# Side-chain replacements in a minibinder against RimP

A phenylalanine in a loop is the most distinctive residue of this site, offering an aromatic surface amid serines, small hydrophobic residues and charged strands. It belongs to the target, Clostridium RimP, a ribosome maturation factor. The binder is a helical protein of 82 residues. All structures and binding effects here are computed, and none is measured.

Target sequence: MRNNGLIEKLNKLALPIVEGSGFELYYLEYVKEAGENIFRVYIDSDKGITLDNCVKVSKAISDVLDVEDPISEEYNLEVSSPGVFRILYTEEHLSRYIDSPVLVNLNALINGKKKYEGVLKSFDQENLVLSIENNEVILPRSKVSAVSLNPSL

Starting binder: QRIGYAPGLNQLANIWKQFMGEEDIEELLKVAKEYRKKNLTKQKIFEIVSELEKEIPKLSKEEVKEKLKEILEEIKEIIKNV

Every replacement is in the binder, and each design is made from, and compared with, the best design so far.

## N10A

N10A, in the first helix, improves the modelled interface. Asparagine lies against target R40 and Y42 and hydrogen bonds to the tyrosine. Alanine keeps the packing without that bond, which suggests that a compact fit matters more here. The replacement is carried forward.

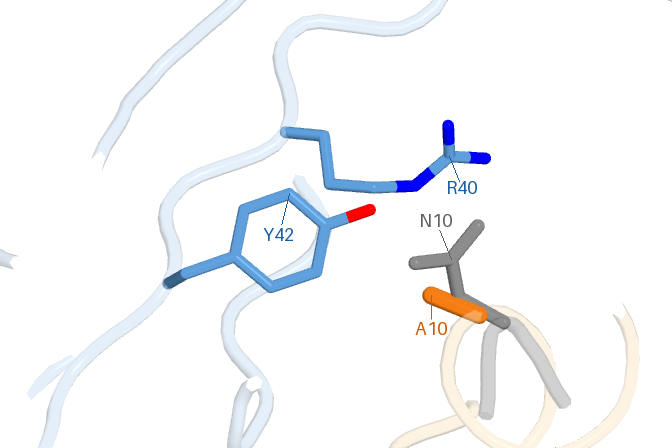
N10A beside target R40 and Y42, with the old side chain gray, the new one orange and target residues blue. These views use one predicted model apiece and draw its polar contacts as dashes; a bond that most other predictions lack is treated as absent in the text.

## E53D

With E53D, in the third helix, the modelled interface deteriorates. Glutamate lies along target G83, V84 and F85 and hydrogen bonds to the V84 backbone. Aspartate keeps the bond but packs only against V84, probably because it is one carbon shorter.

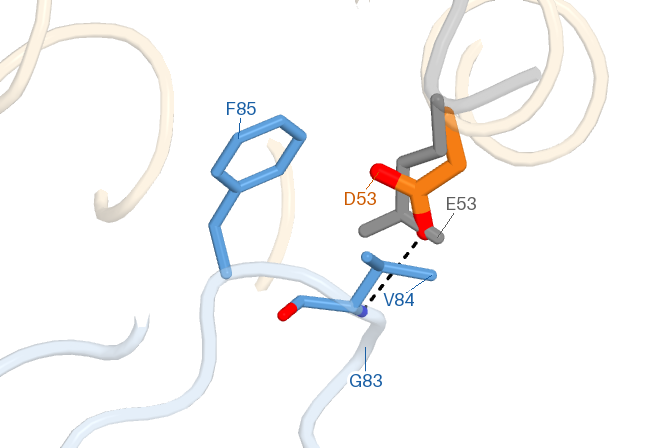
E53D beside target G83, V84 and F85.

## Q11A and R36W

Together, Q11A and R36W are strongly disfavored by the calculation. Binder Q11, in the first helix, hydrogen bonds to target S80, while R36, in the second, forms salt bridges with target E33, E36 and E78. Neither new side chain can reproduce those interactions. The binder has no reliable placement, and either replacement could be responsible.

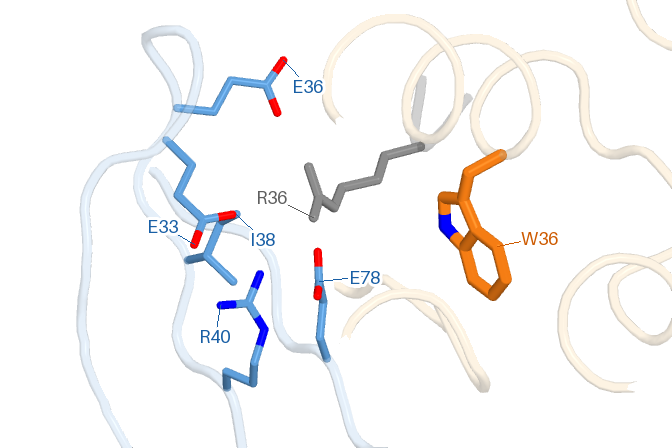
R36W near target E33, E36, I38, R40 and E78.

## R2G and F19S

The calculation disfavors R2G with F19S. Binder R2, in the opening loop, only grazes target Y75, N76 and L77, while F19, in the first helix, rests on target F85. Losing that aromatic contact may matter, but the new binding position is too uncertain to tell.

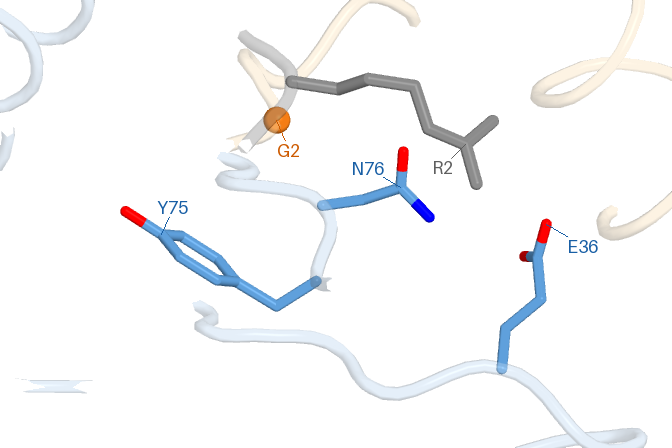
R2G near target E36, Y75 and N76.

## K33A and L59M

K33A and L59M improve the modelled interface. In the second helix, alanine retains lysine's packing against target E36 but gives up its contact and backbone hydrogen bond with target A34. Loop position 59 makes no lasting target contact with either side chain. The contacts do not explain the gain, and both replacements are kept.

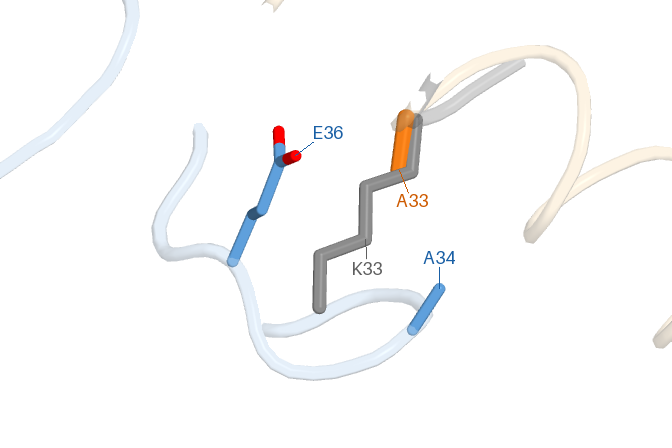
K33A beside target A34 and E36.

## R36E and E53P

Combining R36E with E53P makes the modelled interface deteriorate sharply. The first puts an acid where arginine pairs with target E78. The second removes the side chain that bonds to target V84 and may distort the third helix. No dependable binding geometry emerges to separate these effects.

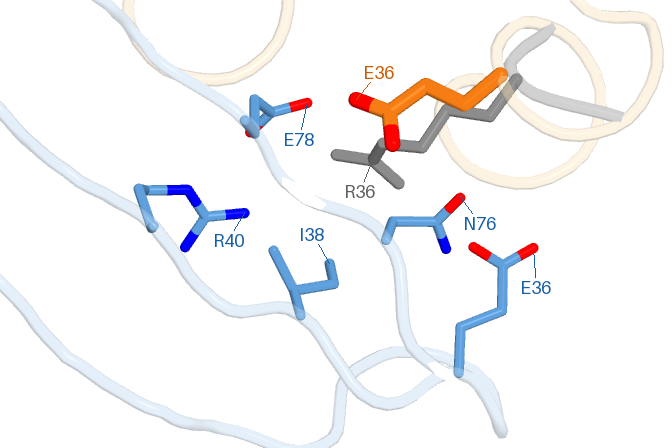
R36E near target E36, R40 and E78, with the variant superimposed on the earlier design's pose.

## K42L

K42L, in the third helix, leaves the modelled interface essentially unchanged. Leucine settles against target L51, which lysine only brushes. Elsewhere, binder A10 loses its packing and G8 loses a backbone hydrogen bond to target S80, perhaps offsetting the new hydrophobic contact. Lysine stays.

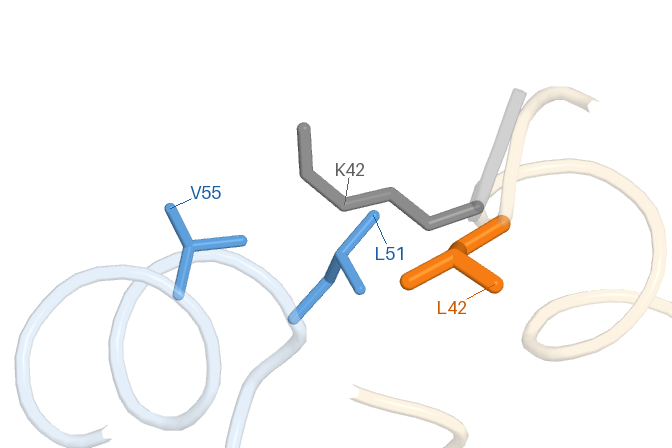
K42L near target L51 and V55.

## R36E and K42Q

R36E paired with K42Q is heavily disfavored by the calculation. The binder's position is again unresolved. Since K42 has little contact to lose, charge reversal opposite target E78 is the likelier cause, though it is not isolated.

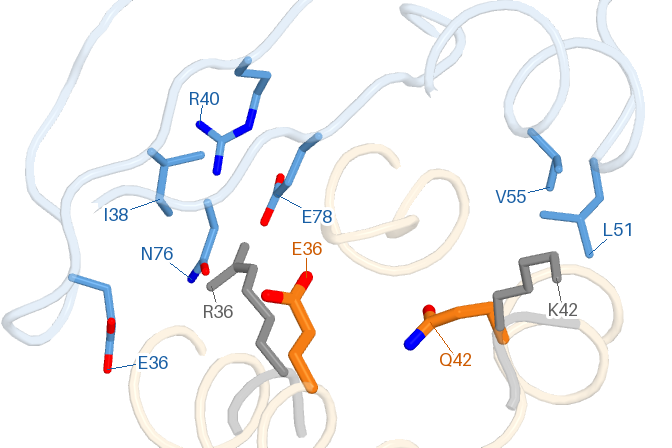
R36E and K42Q with target E36, R40, L51, V55 and E78.

## R2T and A10E

The modelled interface deteriorates with R2T and A10E. Binder R2, here hydrogen bonded to target S62 and salt-bridged to D66, gives way to a threonine that pairs backbone to backbone with target Y75 and L77. Binder E10 gains a salt bridge to target R40 but approaches the like charge of target E33. The new bonds apparently fail to compensate.

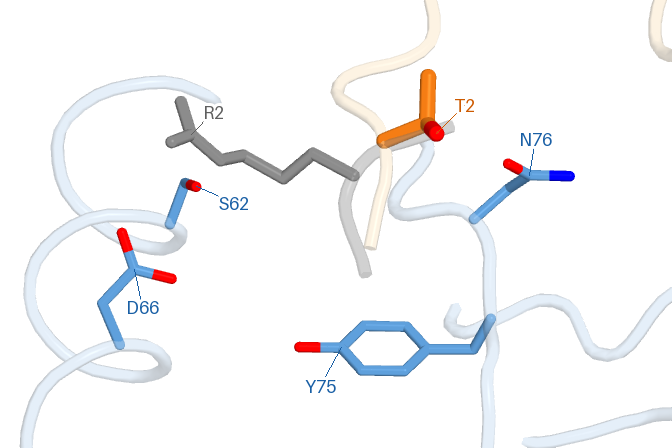
R2T near target S62, D66, Y75 and N76.

## K42Q and E53K

K42Q with E53K brings a large deterioration in the modelled interface. No trustworthy placement is found. Lysine cannot accept a hydrogen bond from the target V84 backbone as glutamate can, a plausible cause, although K42Q may contribute.

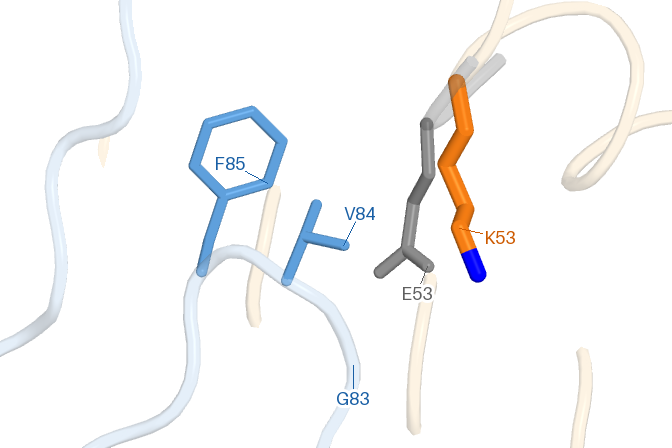
E53K beside target G83, V84 and F85.

## Q11E and R36Q

The pair Q11E and R36Q is disfavored by the calculation. Position 11 still lies on target S81 and G83, but its hydrogen bond moves from S80 to S81. Binder Q36 trades the salt bridge with target E78 for a hydrogen bond, and G8 loses its bond to target S80. These substitutes may be weaker than the originals.

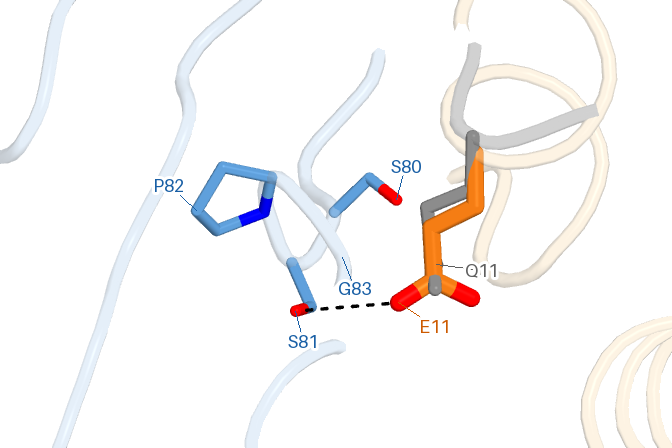
Q11E beside target S80, S81, P82 and G83.

## I3N and Q43E

I3N and Q43E are favored by the calculation, and both are retained. Loop position 3 stays peripheral, with asparagine just reaching target N76 where isoleucine skims E74 through N76. Position 43, in the third helix, lies against target L51 before and after. These contacts offer no clear reason for the gain.

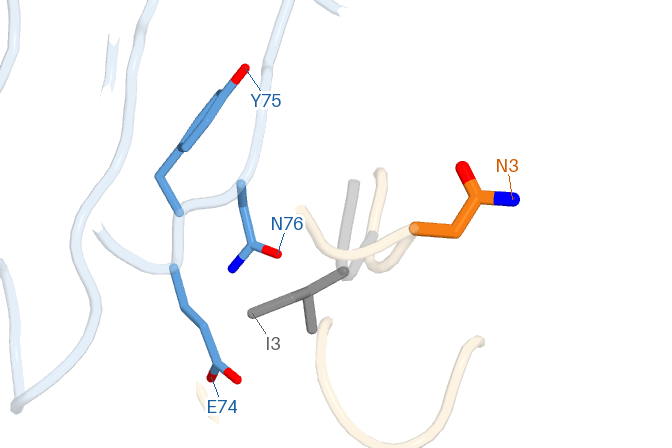
I3N near target E74, Y75 and N76.

## Q11Y

On its own, Q11Y makes the modelled interface deteriorate greatly. Tyrosine keeps the packing on target S81 and G83 but bonds to S81 instead of S80. Binder Y5 also loses its contacts with target C54 and E78, suggesting that the bulky ring disturbs the seating of the opening loop.

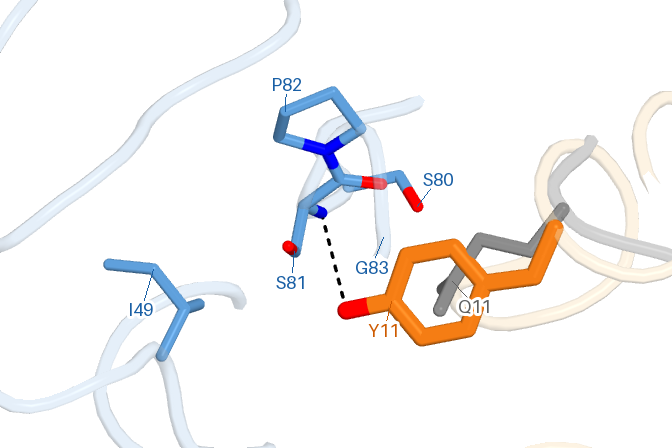
Q11Y near target I49 and the S80 to G83 segment.

## E53V

The calculation disfavors E53V. Valine touches target V84 but loses G83, F85 and the backbone hydrogen bond, while binder Q11 loses contact with target S80 and S81. A short hydrophobic side chain seems unable to supply glutamate's reach and polar tip.

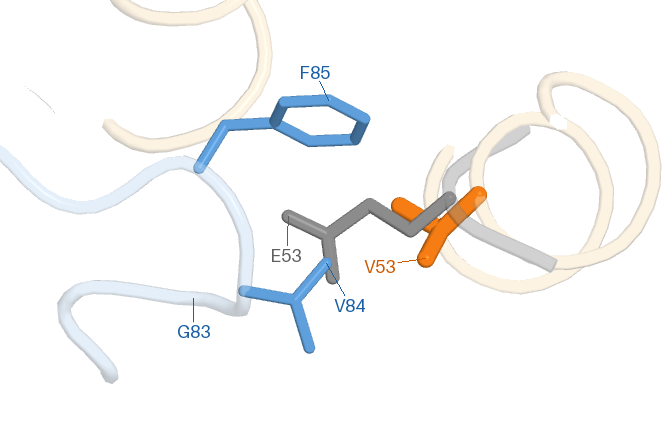
E53V beside target G83, V84 and F85.

## L29Y and E53D

L29Y with E53D causes the modelled interface to deteriorate severely. In the second helix, tyrosine packs against target E33, which leucine scarcely meets. Aspartate now only skims target G83 and V84, and binder I15 leaves target F85. The setback exceeds that of E53D alone, so tyrosine may add to it, although the parent design differs.

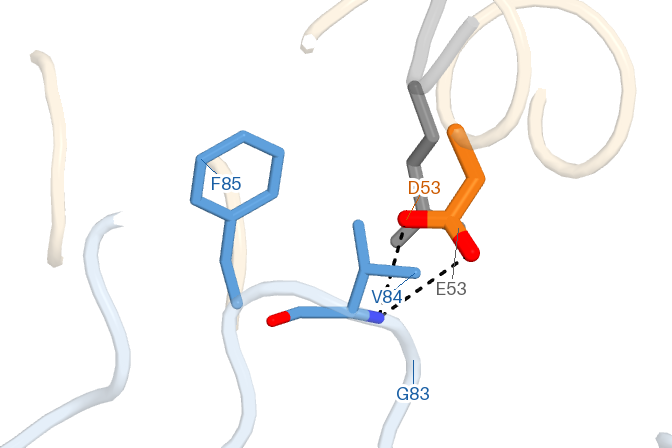
E53D near target G83, V84 and F85.

## I56L

I56L, in the third helix, is disfavored by the calculation. Both isomers rest on target F85, so the contacts leave the result unexplained. Isoleucine's branching may simply fit the ring better.

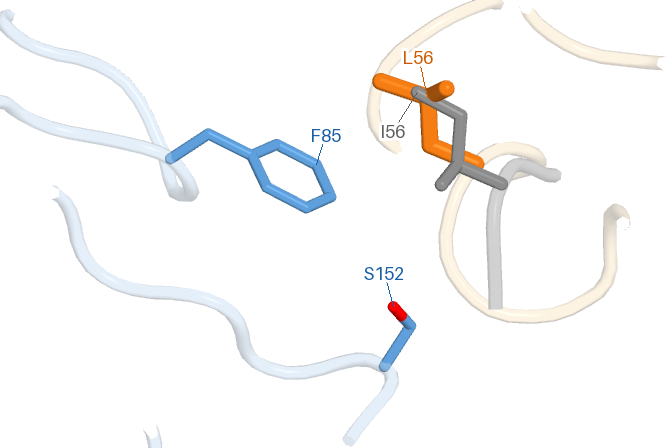
I56L near target F85 and S152.

## E53I and P57L

Under E53I and P57L, the modelled interface deteriorates. Leucine reaches target P151 and S152, where proline makes only a glancing contact with S152. Isoleucine, like valine, keeps only target V84 and loses the hydrogen bond, which probably outweighs the added packing.

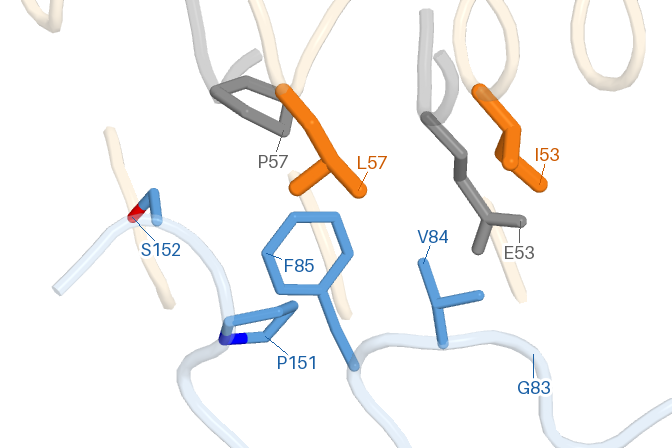
E53I and P57L with target G83, V84, F85, P151 and S152.

## I15A

Trimming the first helix with I15A is disfavored by the calculation. Alanine still touches target F85 but presumably covers less of it than isoleucine. Binder E53 also loses that ring, and Y5 loses target V55.

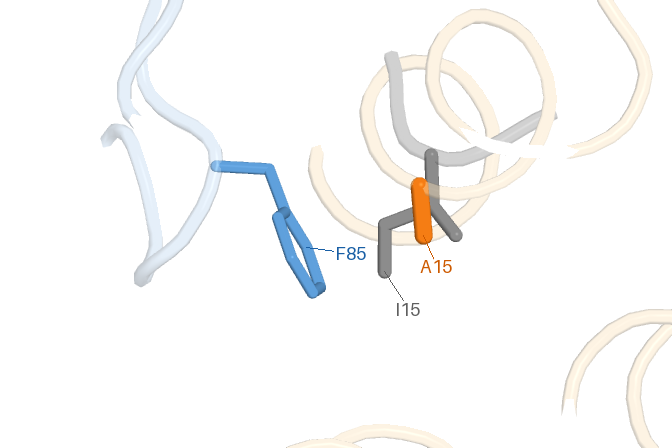
I15A beside target F85.

## A33M

With A33M, the modelled interface improves, and methionine is kept. It preserves alanine's contact with target E36 and extends to I38. A flexible, uncharged side chain plausibly suits this hydrophobic spot beside an acid.

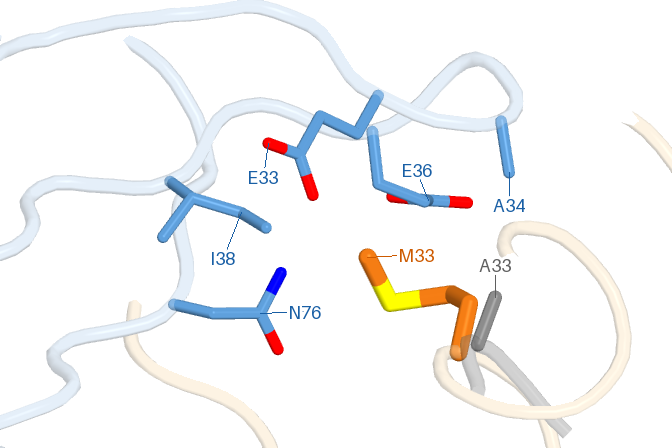
A33M near target E33, A34, E36, I38 and N76.

## The resulting binder

The best design overall carries I3N, N10A, K33M, Q43E and L59M. The calculation favors it strongly over the start and predicts its interface with confidence.

Final binder: QRNGYAPGLAQLANIWKQFMGEEDIEELLKVAMEYRKKNLTKEKIFEIVSELEKEIPKMSKEEVKEKLKEILEEIKEIIKNV

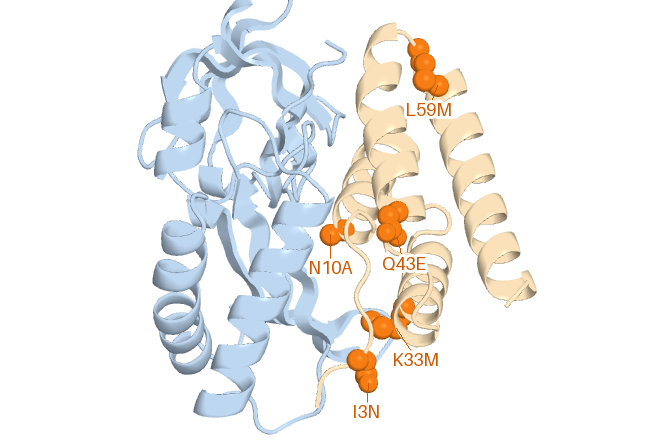
The final complex, with the target pale blue, the binder pale orange and side chains that differ from the start as orange spheres.

## What this target wants from a binder

The predictions favor substantial hydrophobic cover for target F85, supplied by binder I15, F19 and I56 alongside Q18. Position 53 does best as glutamate, long enough to follow target G83 through F85 and able to bond to the V84 backbone. They also favor glutamine at 11 against target S81 and G83, a small alanine at 10 against R40 and Y42, and methionine at 33 reaching I38.

Binder R36 and R2 pair with target E78 and D66, respectively. Both appear worth keeping, though neither is replaced alone. Binder Y5, P7 and F46 provide further modelled packing around target L51 and C54, and their replacement is untested.

The calculations argue against a shorter or purely hydrophobic side chain at 53, a bulky ring at 11, alanine at 15, leucine at 56 and, less directly, an acid at 36. An added contact or salt bridge does not by itself raise predicted affinity, particularly when existing contacts slip elsewhere.